User: How can a small protein grip a site made of an exposed strand edge, greasy side chains and a few acidic ones? The target is a PqqD family protein from unclassified Bacteroidota.

Target sequence: MKSDYLNNDVIQRNPKLLSSQIDGETIMMNMHDGNYYGLNEIASRIWEVIEKPVEFNQLVETLLSEFDVEQETCTKDVSLFLKQLEQKKLIIVTNQNG

Starting minibinder: SFIIQYNSDEEFLELMKRLYKLMQYLKENPGNPDIEEALKEYEELKKMAKEYIERMRKKIKKGGLSKFEERALRIRIKMLEKILEEIEELIKEQ

Structure prediction before any mutation:
Amino acid sequence: MKSDYLNNDVIQRNPKLLSSQIDGETIMMNMHDGNYYGLNEIASRIWEVIEKPVEFNQLVETLLSEFDVEQETCTKDVSLFLKQLEQKKLIIVTNQNG
Amino acid sequence: SFIIQYNSDEEFLELMKRLYKLMQYLKENPGNPDIEEALKEYEELKKMAKEYIERMRKKIKKGGLSKFEERALRIRIKMLEKILEEIEELIKEQ
Repeated sequence: MKSDYLNNDVIQRNPKLLSSQIDGETIMMNMHDGNYYGLNEIASRIWEVIEKPVEFNQLVETLLSEFDVEQETCTKDVSLFLKQLEQKKLIIVTNQNG
Repeated sequence: SFIIQYNSDEEFLELMKRLYKLMQYLKENPGNPDIEEALKEYEELKKMAKEYIERMRKKIKKGGLSKFEERALRIRIKMLEKILEEIEELIKEQ
């Protein structure tokens, strides 16, 4: 079971997605399976930050600078969100160790 | 809590796939002399999309949907409207 992201893991959007802002909600559609998804406000900000590939630690640091949240809580919540995105094939994670 | 998955249907998926493919074609082939065939495809898709949108609007107006179900249909409508608008802009640039 994958438990954690490494600090230098590179997080990037799946380039084969259609995404749009609809009534203040980020909506994404994976054309392969036809499912479409909405993101809440914090998740939408994460989605914006990964418009270009970013390392996991850089993503967490960016969010810590923008939100009043403890580092451990932020890391945990970001990890949970990224696992959901990865499960739905909305992002690609590149491990740089090894 | 972070991600809400909305239900789709086969007709919506097919429309979006064909419109997206057409949009990518127009972006990658500006000024292509074969644009007339792409425009014919677009007119067919536009008609189908507008008919689909009208059916979804009627379902919303009829009532009986949960707020979540209504939101899903409104998202489908806006996604189709937005991709049609984007294709219209690409066509104008030709």

Reply: It must replace the water on that edge with hydrogen bonds while covering the nonpolar surface nearby. This binder offers a strand and two helices. All structures and outcomes here come from computational prediction, not measurement. Each design is built on, and compared with, the best design so far. Mutated residues are the binder's, and the residues they touch are the target's.

User: What do isoleucine 3 to methionine and asparagine 7 to lysine do? Ile3 lies against target Tyr37, Phe81, Gln84, Leu85 and Lys88, and Asn7 has a backbone hydrogen bond with Tyr36.

Reply: Predicted binding is improved, and both mutations are carried forward. Met3 leaves Phe81 but reaches Leu39 and Leu90, while Lys7 only grazes the target. A flexible nonpolar chain may fit this pocket better, though the pair shares the credit.

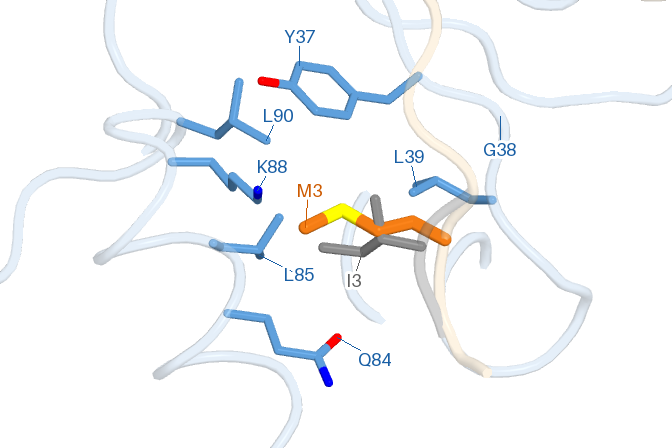
Isoleucine 3 to methionine near target Tyr37, Leu39 and Leu90, with the old side chain gray, the new one orange and target residues blue. Dashes in these pictures mark polar contacts in a single prediction; some don't hold up in repeat predictions, and the text doesn't count them.

User: And lysine 78 to glycine? This helical lysine touches target Ile22 and forms a salt bridge with Asp23.

Reply: Predicted binding is about the same, so Lys78 stays. Glycine gives up the bridge and most of the Ile22 contact, suggesting that this charge pair contributes little.

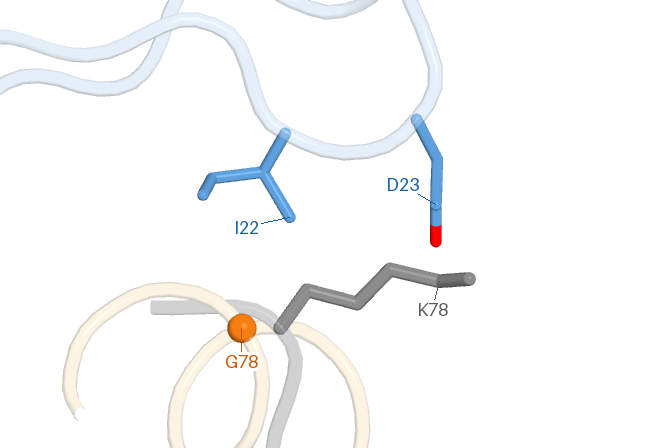
Lysine 78 to glycine, with target Ile22 and Asp23.

User: What about methionine 3 to glutamine with methionine 16 to histidine? Met3 occupies the leucine-lined pocket, and helical Met16 covers target Met29 and Met31.

Reply: The predicted loss is large, and both are dropped. No reliable bound arrangement emerges. Each puts polar atoms against greasy surface, so either could be responsible.

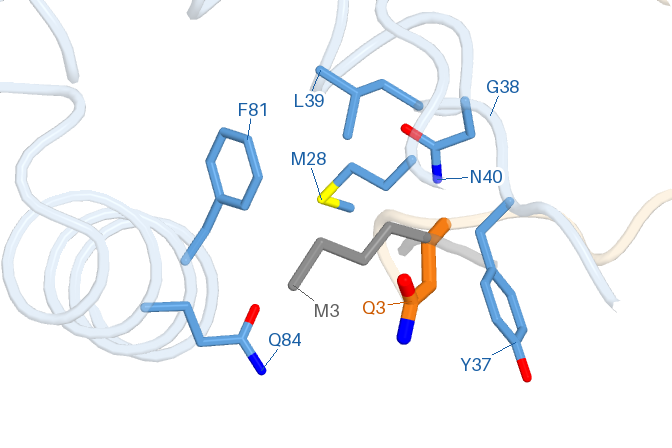
Methionine 3 to glutamine, with target Tyr37, Leu39 and Phe81.

User: Take tyrosine 6 to leucine. This strand residue rests against target Tyr36 and pairs with its backbone.

Reply: The modelled interaction gets much weaker, so Tyr6 stays. Leucine keeps the pairing and touches Ile27, Tyr36 and Tyr37. Those contacts do not explain the loss; tyrosine's flat, hydroxyl-bearing ring may simply fit better.

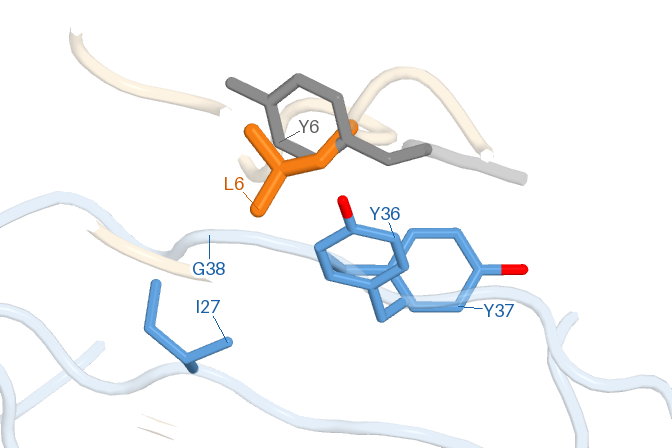
Tyrosine 6 to leucine, with target Ile27, Tyr36 and Tyr37.

User: How does alanine 72 to histidine fare? This helical alanine hydrogen-bonds to target Tyr36 through its backbone.

Reply: It brings a large predicted loss and is discarded. Histidine both touches and hydrogen-bonds to Tyr36, but binder contacts with Leu90, Gly34 and Met31 are lost elsewhere. Its bulk may push the binder out of position.

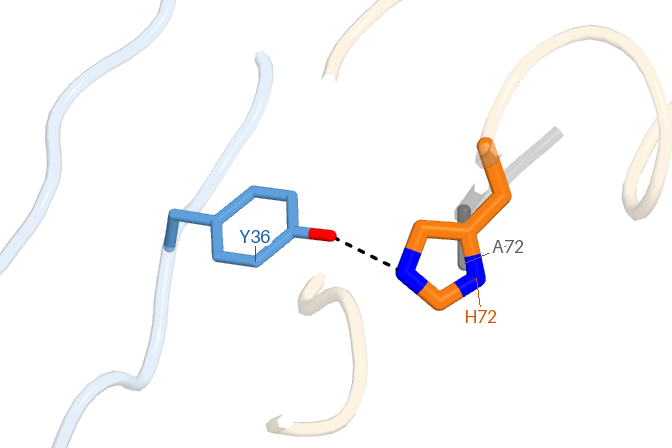
Alanine 72 to histidine, beside target Tyr36.

User: Consider lysine 7 to glutamine with phenylalanine 12 to tryptophan. Lys7 skims target residues Gly34 to Tyr36, and helical Phe12 covers Met29 and Tyr36.

Reply: The prediction hardly moves, and neither is kept. Gln7 remains peripheral and Trp12 has the same partners as phenylalanine, so the larger ring seems to find nothing more to cover.

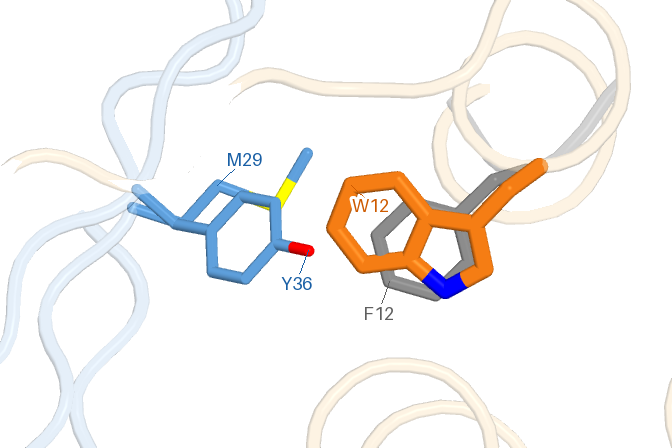
Phenylalanine 12 to tryptophan, with target Met29 and Tyr36.

User: What of phenylalanine 2 to leucine with methionine 3 to isoleucine? Phe2, in a loop, pairs with the backbone of target Asn40 and touches Ala43, Asp77 and Phe81, while Met3 fills its pocket.

Reply: Predicted binding is reduced, so both are dropped. Leu2 trades Ala43 and Asp77 for closer contact with Asn40, and Ile3 loses Gln84, Leu85 and Leu90. Poorer pocket filling is a plausible cause, but is not isolated.

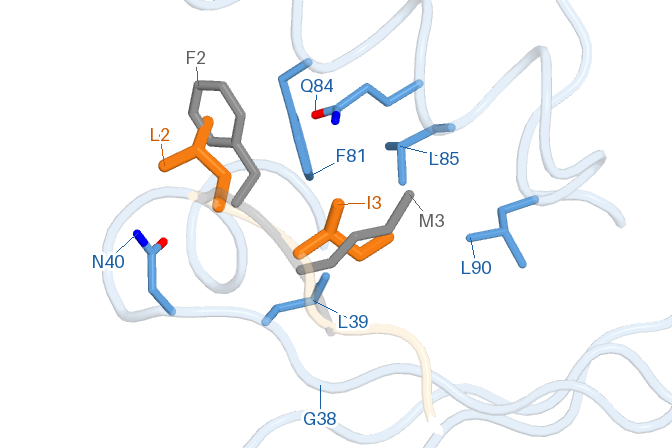
Phenylalanine 2 to leucine and methionine 3 to isoleucine, with target Asn40, Phe81, Leu85 and Leu90.

User: And tyrosine 20 to phenylalanine? This helical ring sits against target Leu18 and Met31.

Reply: Predicted binding is essentially unchanged, and Tyr20 stays. Phenylalanine keeps those partners, so in this design the ring appears sufficient without the hydroxyl.

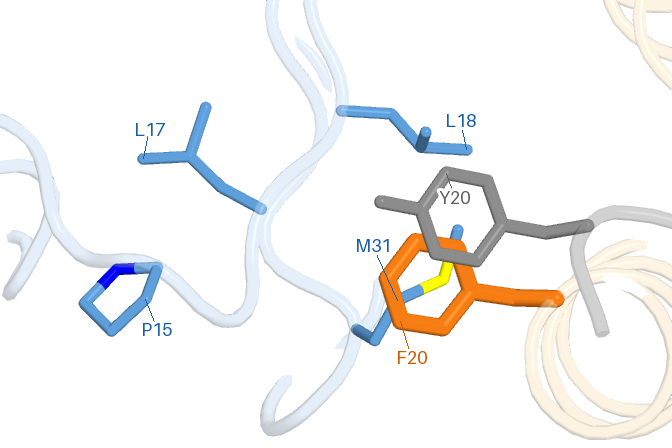
Tyrosine 20 to phenylalanine, with target Leu18 and Met31.

User: How about phenylalanine 2 to asparagine? Phe2 still pairs with target Asn40 and touches Ala43, Asp77 and Phe81.

Reply: This is a predicted gain, and Asn2 joins the best design so far. It lets go of Ala43 and Asp77, keeps Phe81 and the backbone pairing, and adds a side-chain hydrogen bond to Asn40. A matched polar partner seems more useful here than nonpolar bulk.

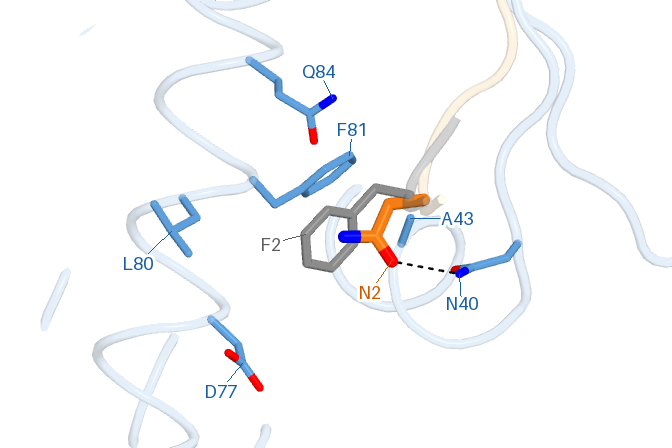
Phenylalanine 2 to asparagine, with target Asn40, Ala43, Asp77 and Phe81.

User: What happens with tyrosine 6 to methionine and lysine 17 to arginine? Tyr6 lies on target Tyr36, and helical Lys17 just brushes Met31.

Reply: The modelled interaction gets far weaker, and neither is retained. The binder has no dependable placement to inspect. Given the leucine result, losing Tyr6 is the likelier cause.

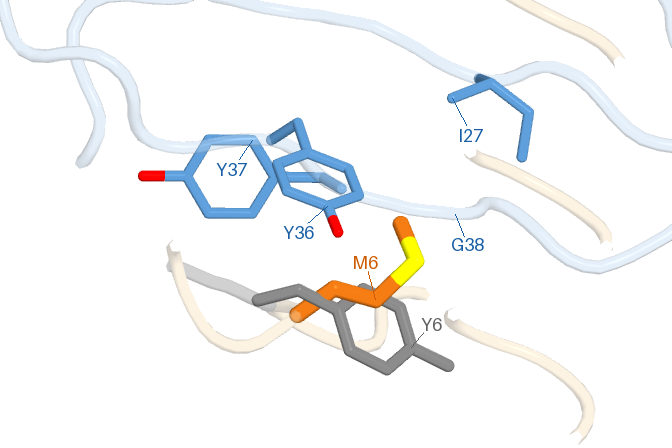
Tyrosine 6 to methionine, with target Ile27, Tyr36 and Tyr37.

User: Suppose we pair tyrosine 6 to phenylalanine with lysine 7 to aspartate. Tyr6 holds target Tyr36, while Lys7 makes only glancing contact.

Reply: A predicted loss follows, and both are left behind. Phe6 preserves the Tyr36 contacts and Asp7 stays marginal. The missing hydroxyl or the reversed charge could matter; the contacts do not say which.

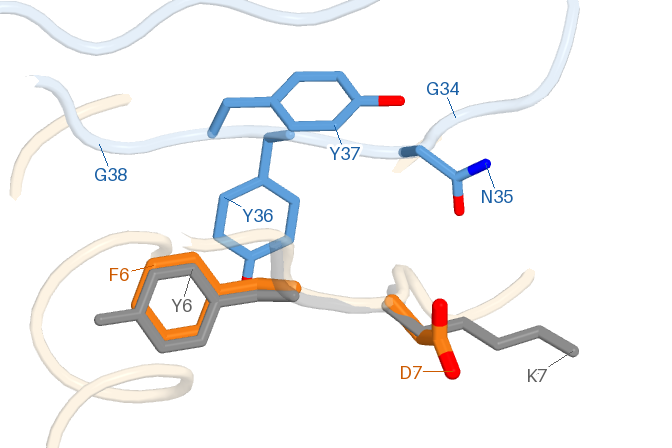
Tyrosine 6 to phenylalanine and lysine 7 to aspartate, with target Gly34, Asn35 and Tyr36.

User: What about methionine 3 to isoleucine, glutamine 5 to histidine and arginine 71 to lysine? Met3 now touches target Tyr37, Leu39, Leu85 and Leu90, Gln5 hydrogen-bonds to Asn35 and Lys88, and Arg71 forms a salt bridge with Glu25.

Reply: Predicted binding is greatly reduced, and none is kept. Lys71 preserves the bridge, but His5 loses the Lys88 bond, and Ile3 misses Leu90 despite gaining other neighbours. Binder Ser8 also releases Gly34, so several changes along the strand may add up.

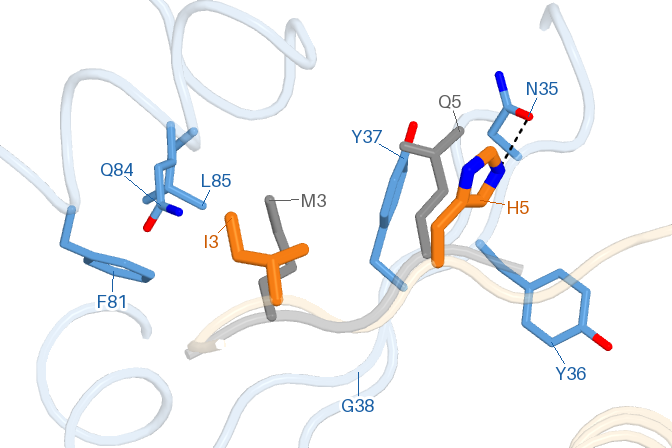
Methionine 3 to isoleucine and glutamine 5 to histidine, with target Asn35, Tyr37 and Leu85.

User: And isoleucine 75 to leucine? This helical residue covers target Ile27 and Tyr36.

Reply: There is no clear predicted change, so Ile75 remains. Leucine covers the same residues, suggesting that either branching pattern suits this patch.

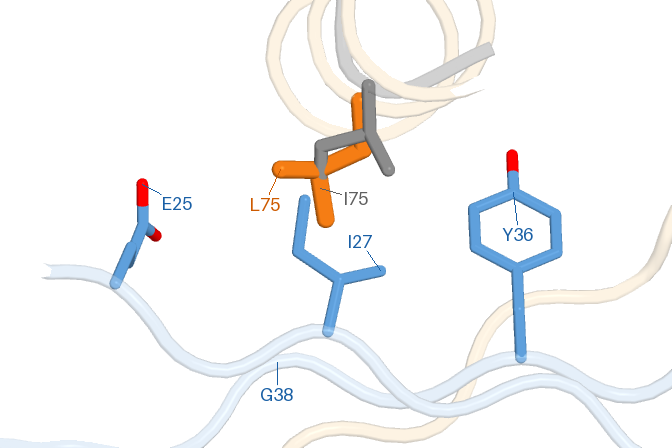
Isoleucine 75 to leucine, with target Ile27 and Tyr36.

User: Consider isoleucine 4 to leucine, lysine 7 to glutamine and lysine 17 to asparagine. Ile4 pairs with the backbone of target Gly38, and both lysines make only light contact.

Reply: The modelled interaction gets weaker, and the mutations are dropped. Leu4 keeps the pairing, Gln7 gains a backbone bond with Tyr36, and Asn17 bonds to the Met31 backbone, but binder Met3 loses Leu90. Leucine favors strands less than isoleucine does, which may contribute.

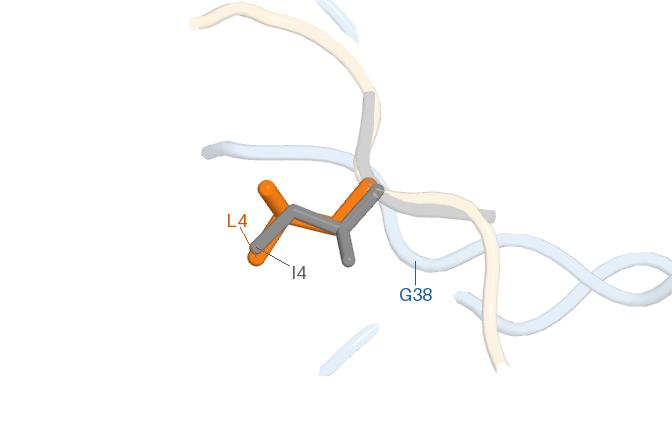
Isoleucine 4 to leucine, beside target Gly38.

User: How do methionine 3 to tyrosine and tyrosine 6 to phenylalanine fare? Met3 sits among the target's leucines, and Tyr6 against Tyr36.

Reply: They give a large predicted loss and are not kept. Phe6 retains its contacts, whereas Tyr3 exchanges Leu85 and Leu90 for Gln84 and Lys88. A rigid ring may fit the pocket poorly, though Phe6 could share the blame.

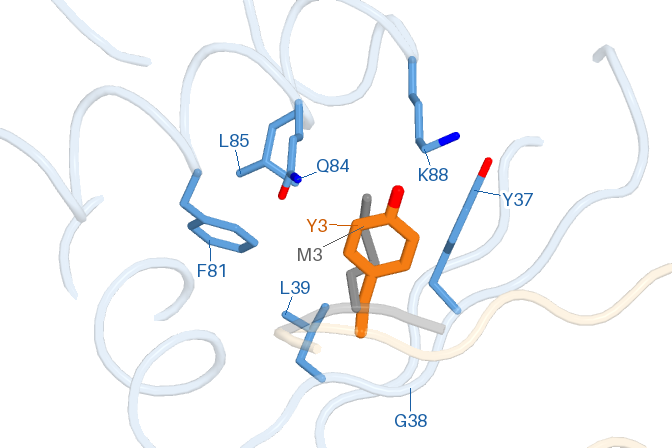
Methionine 3 to tyrosine, with target Leu39, Gln84, Leu85 and Lys88.

User: What of methionine 16 to phenylalanine with lysine 82 to leucine? Met16 covers target Met29 and Met31, and helical Lys82 skims Ser20 and Gln21.

Reply: Predicted binding is reduced, so neither stays. Phe16 adds Leu18 and Leu82 hardly engages, while binder Phe12 loses Tyr36 and binder Leu13 loses Met31. The new ring may displace its helical neighbours.

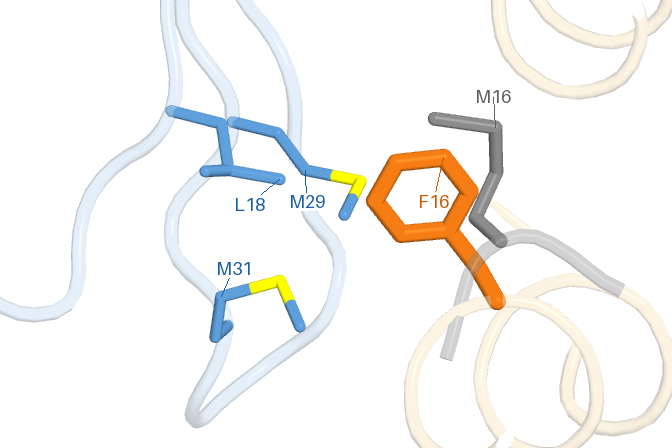
Methionine 16 to phenylalanine, with target Leu18, Met29 and Met31.

User: What does tyrosine 20 to phenylalanine do now that the binder carries Asn2? Tyr20 still rests on target Leu18 and Met31.

Reply: This time it is a predicted loss, and Tyr20 stays. Phe20 adds Leu17, but binder Met3 slips from Leu85 and Leu90. Local contacts do not explain the different outcome, so the swap is not dependably neutral.

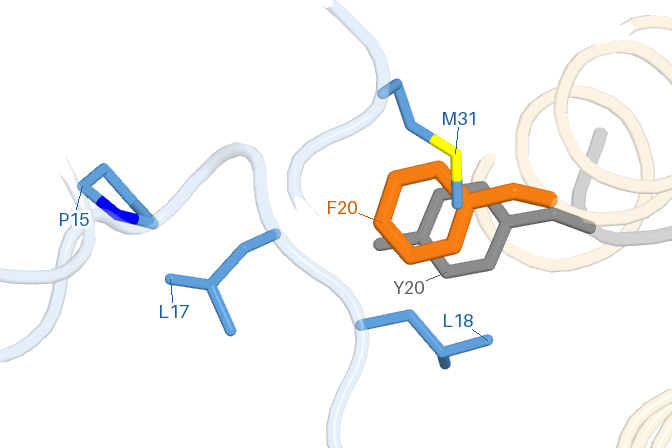
Tyrosine 20 to phenylalanine, with target Leu17, Leu18 and Met31.

User: And isoleucine 4 to valine, serine 8 to alanine and lysine 17 to glutamine? Ile4 pairs with target Gly38, Ser8 in the loop bonds to Gly34 through backbone and side chain, and Lys17 brushes Met31.

Reply: The modelled interaction gets stronger, and all are carried forward. Val4 keeps the pairing, Ala8 retains the Gly34 backbone bond and adds contact with Tyr36, and Gln17 bonds to the Met31 backbone. Binder Lys7 also bonds to the Asp33 backbone. Valine's strand preference and these contacts may help, but no mutation can be singled out.

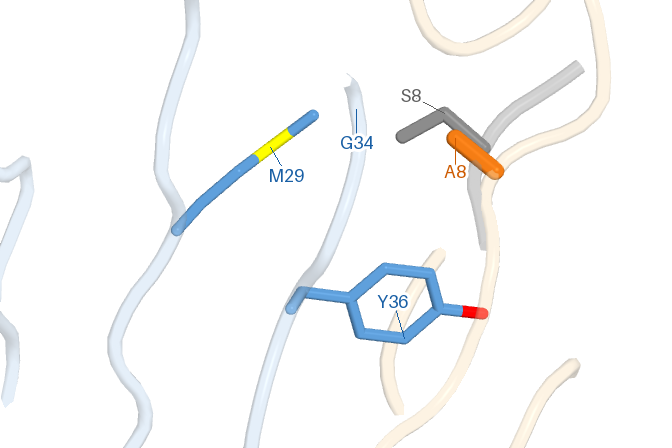
Serine 8 to alanine, with target Met29, Gly34 and Tyr36.

User: Which design is best overall?

Reply: The last, with Asn2, Met3, Val4, Lys7, Ala8 and Gln17. Its interface is confidently modelled, and its predicted binding is far better than the starting design's.

Final sequence: SNMVQYKADEEFLELMQRLYKLMQYLKENPGNPDIEEALKEYEELKKMAKEYIERMRKKIKKGGLSKFEERALRIRIKMLEKILEEIEELIKEQ

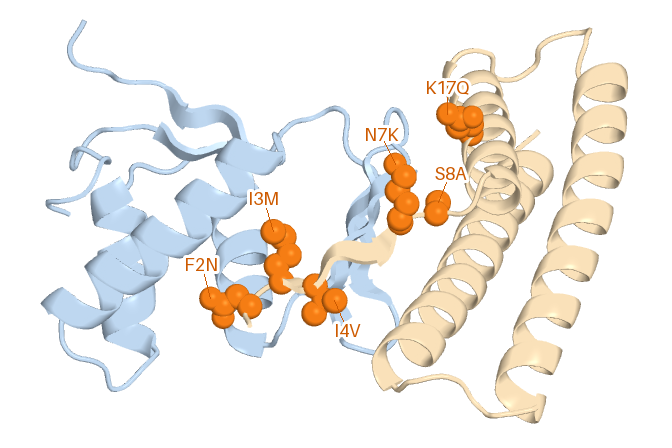
The final complex, with the target pale blue, the binder pale orange and the side chains that differ from the start as orange spheres.

User: So what does this target want from a binder?

Reply: The predictions favor backbone pairing from binder positions 2, 4, 6 and 8 to target Asn40, Gly38, Tyr36 and Gly34. Along that stretch they favor an amide at 2, flexible methionine at 3 reaching the target's leucines, and tyrosine at 6. Support for methionine comes only from combined mutations, as does that for a branched strand former at 4 and glutamine at 5 and 17.

On the binder's helices, they favor keeping Phe12, Met16, Tyr20 and an aliphatic residue at 75 over target Leu18, Ile27, Met29, Met31 and Tyr36, with small alanine at 72. The salt bridge from binder Lys78 appears dispensable.

The clearest things to avoid are leucine at 6 and histidine at 72. Polar or aromatic replacements at 3 and 16 also accompany predicted losses. Extra contacts alone are a poor guide, since the predictions seem to reward side chains that fit without unseating their neighbours.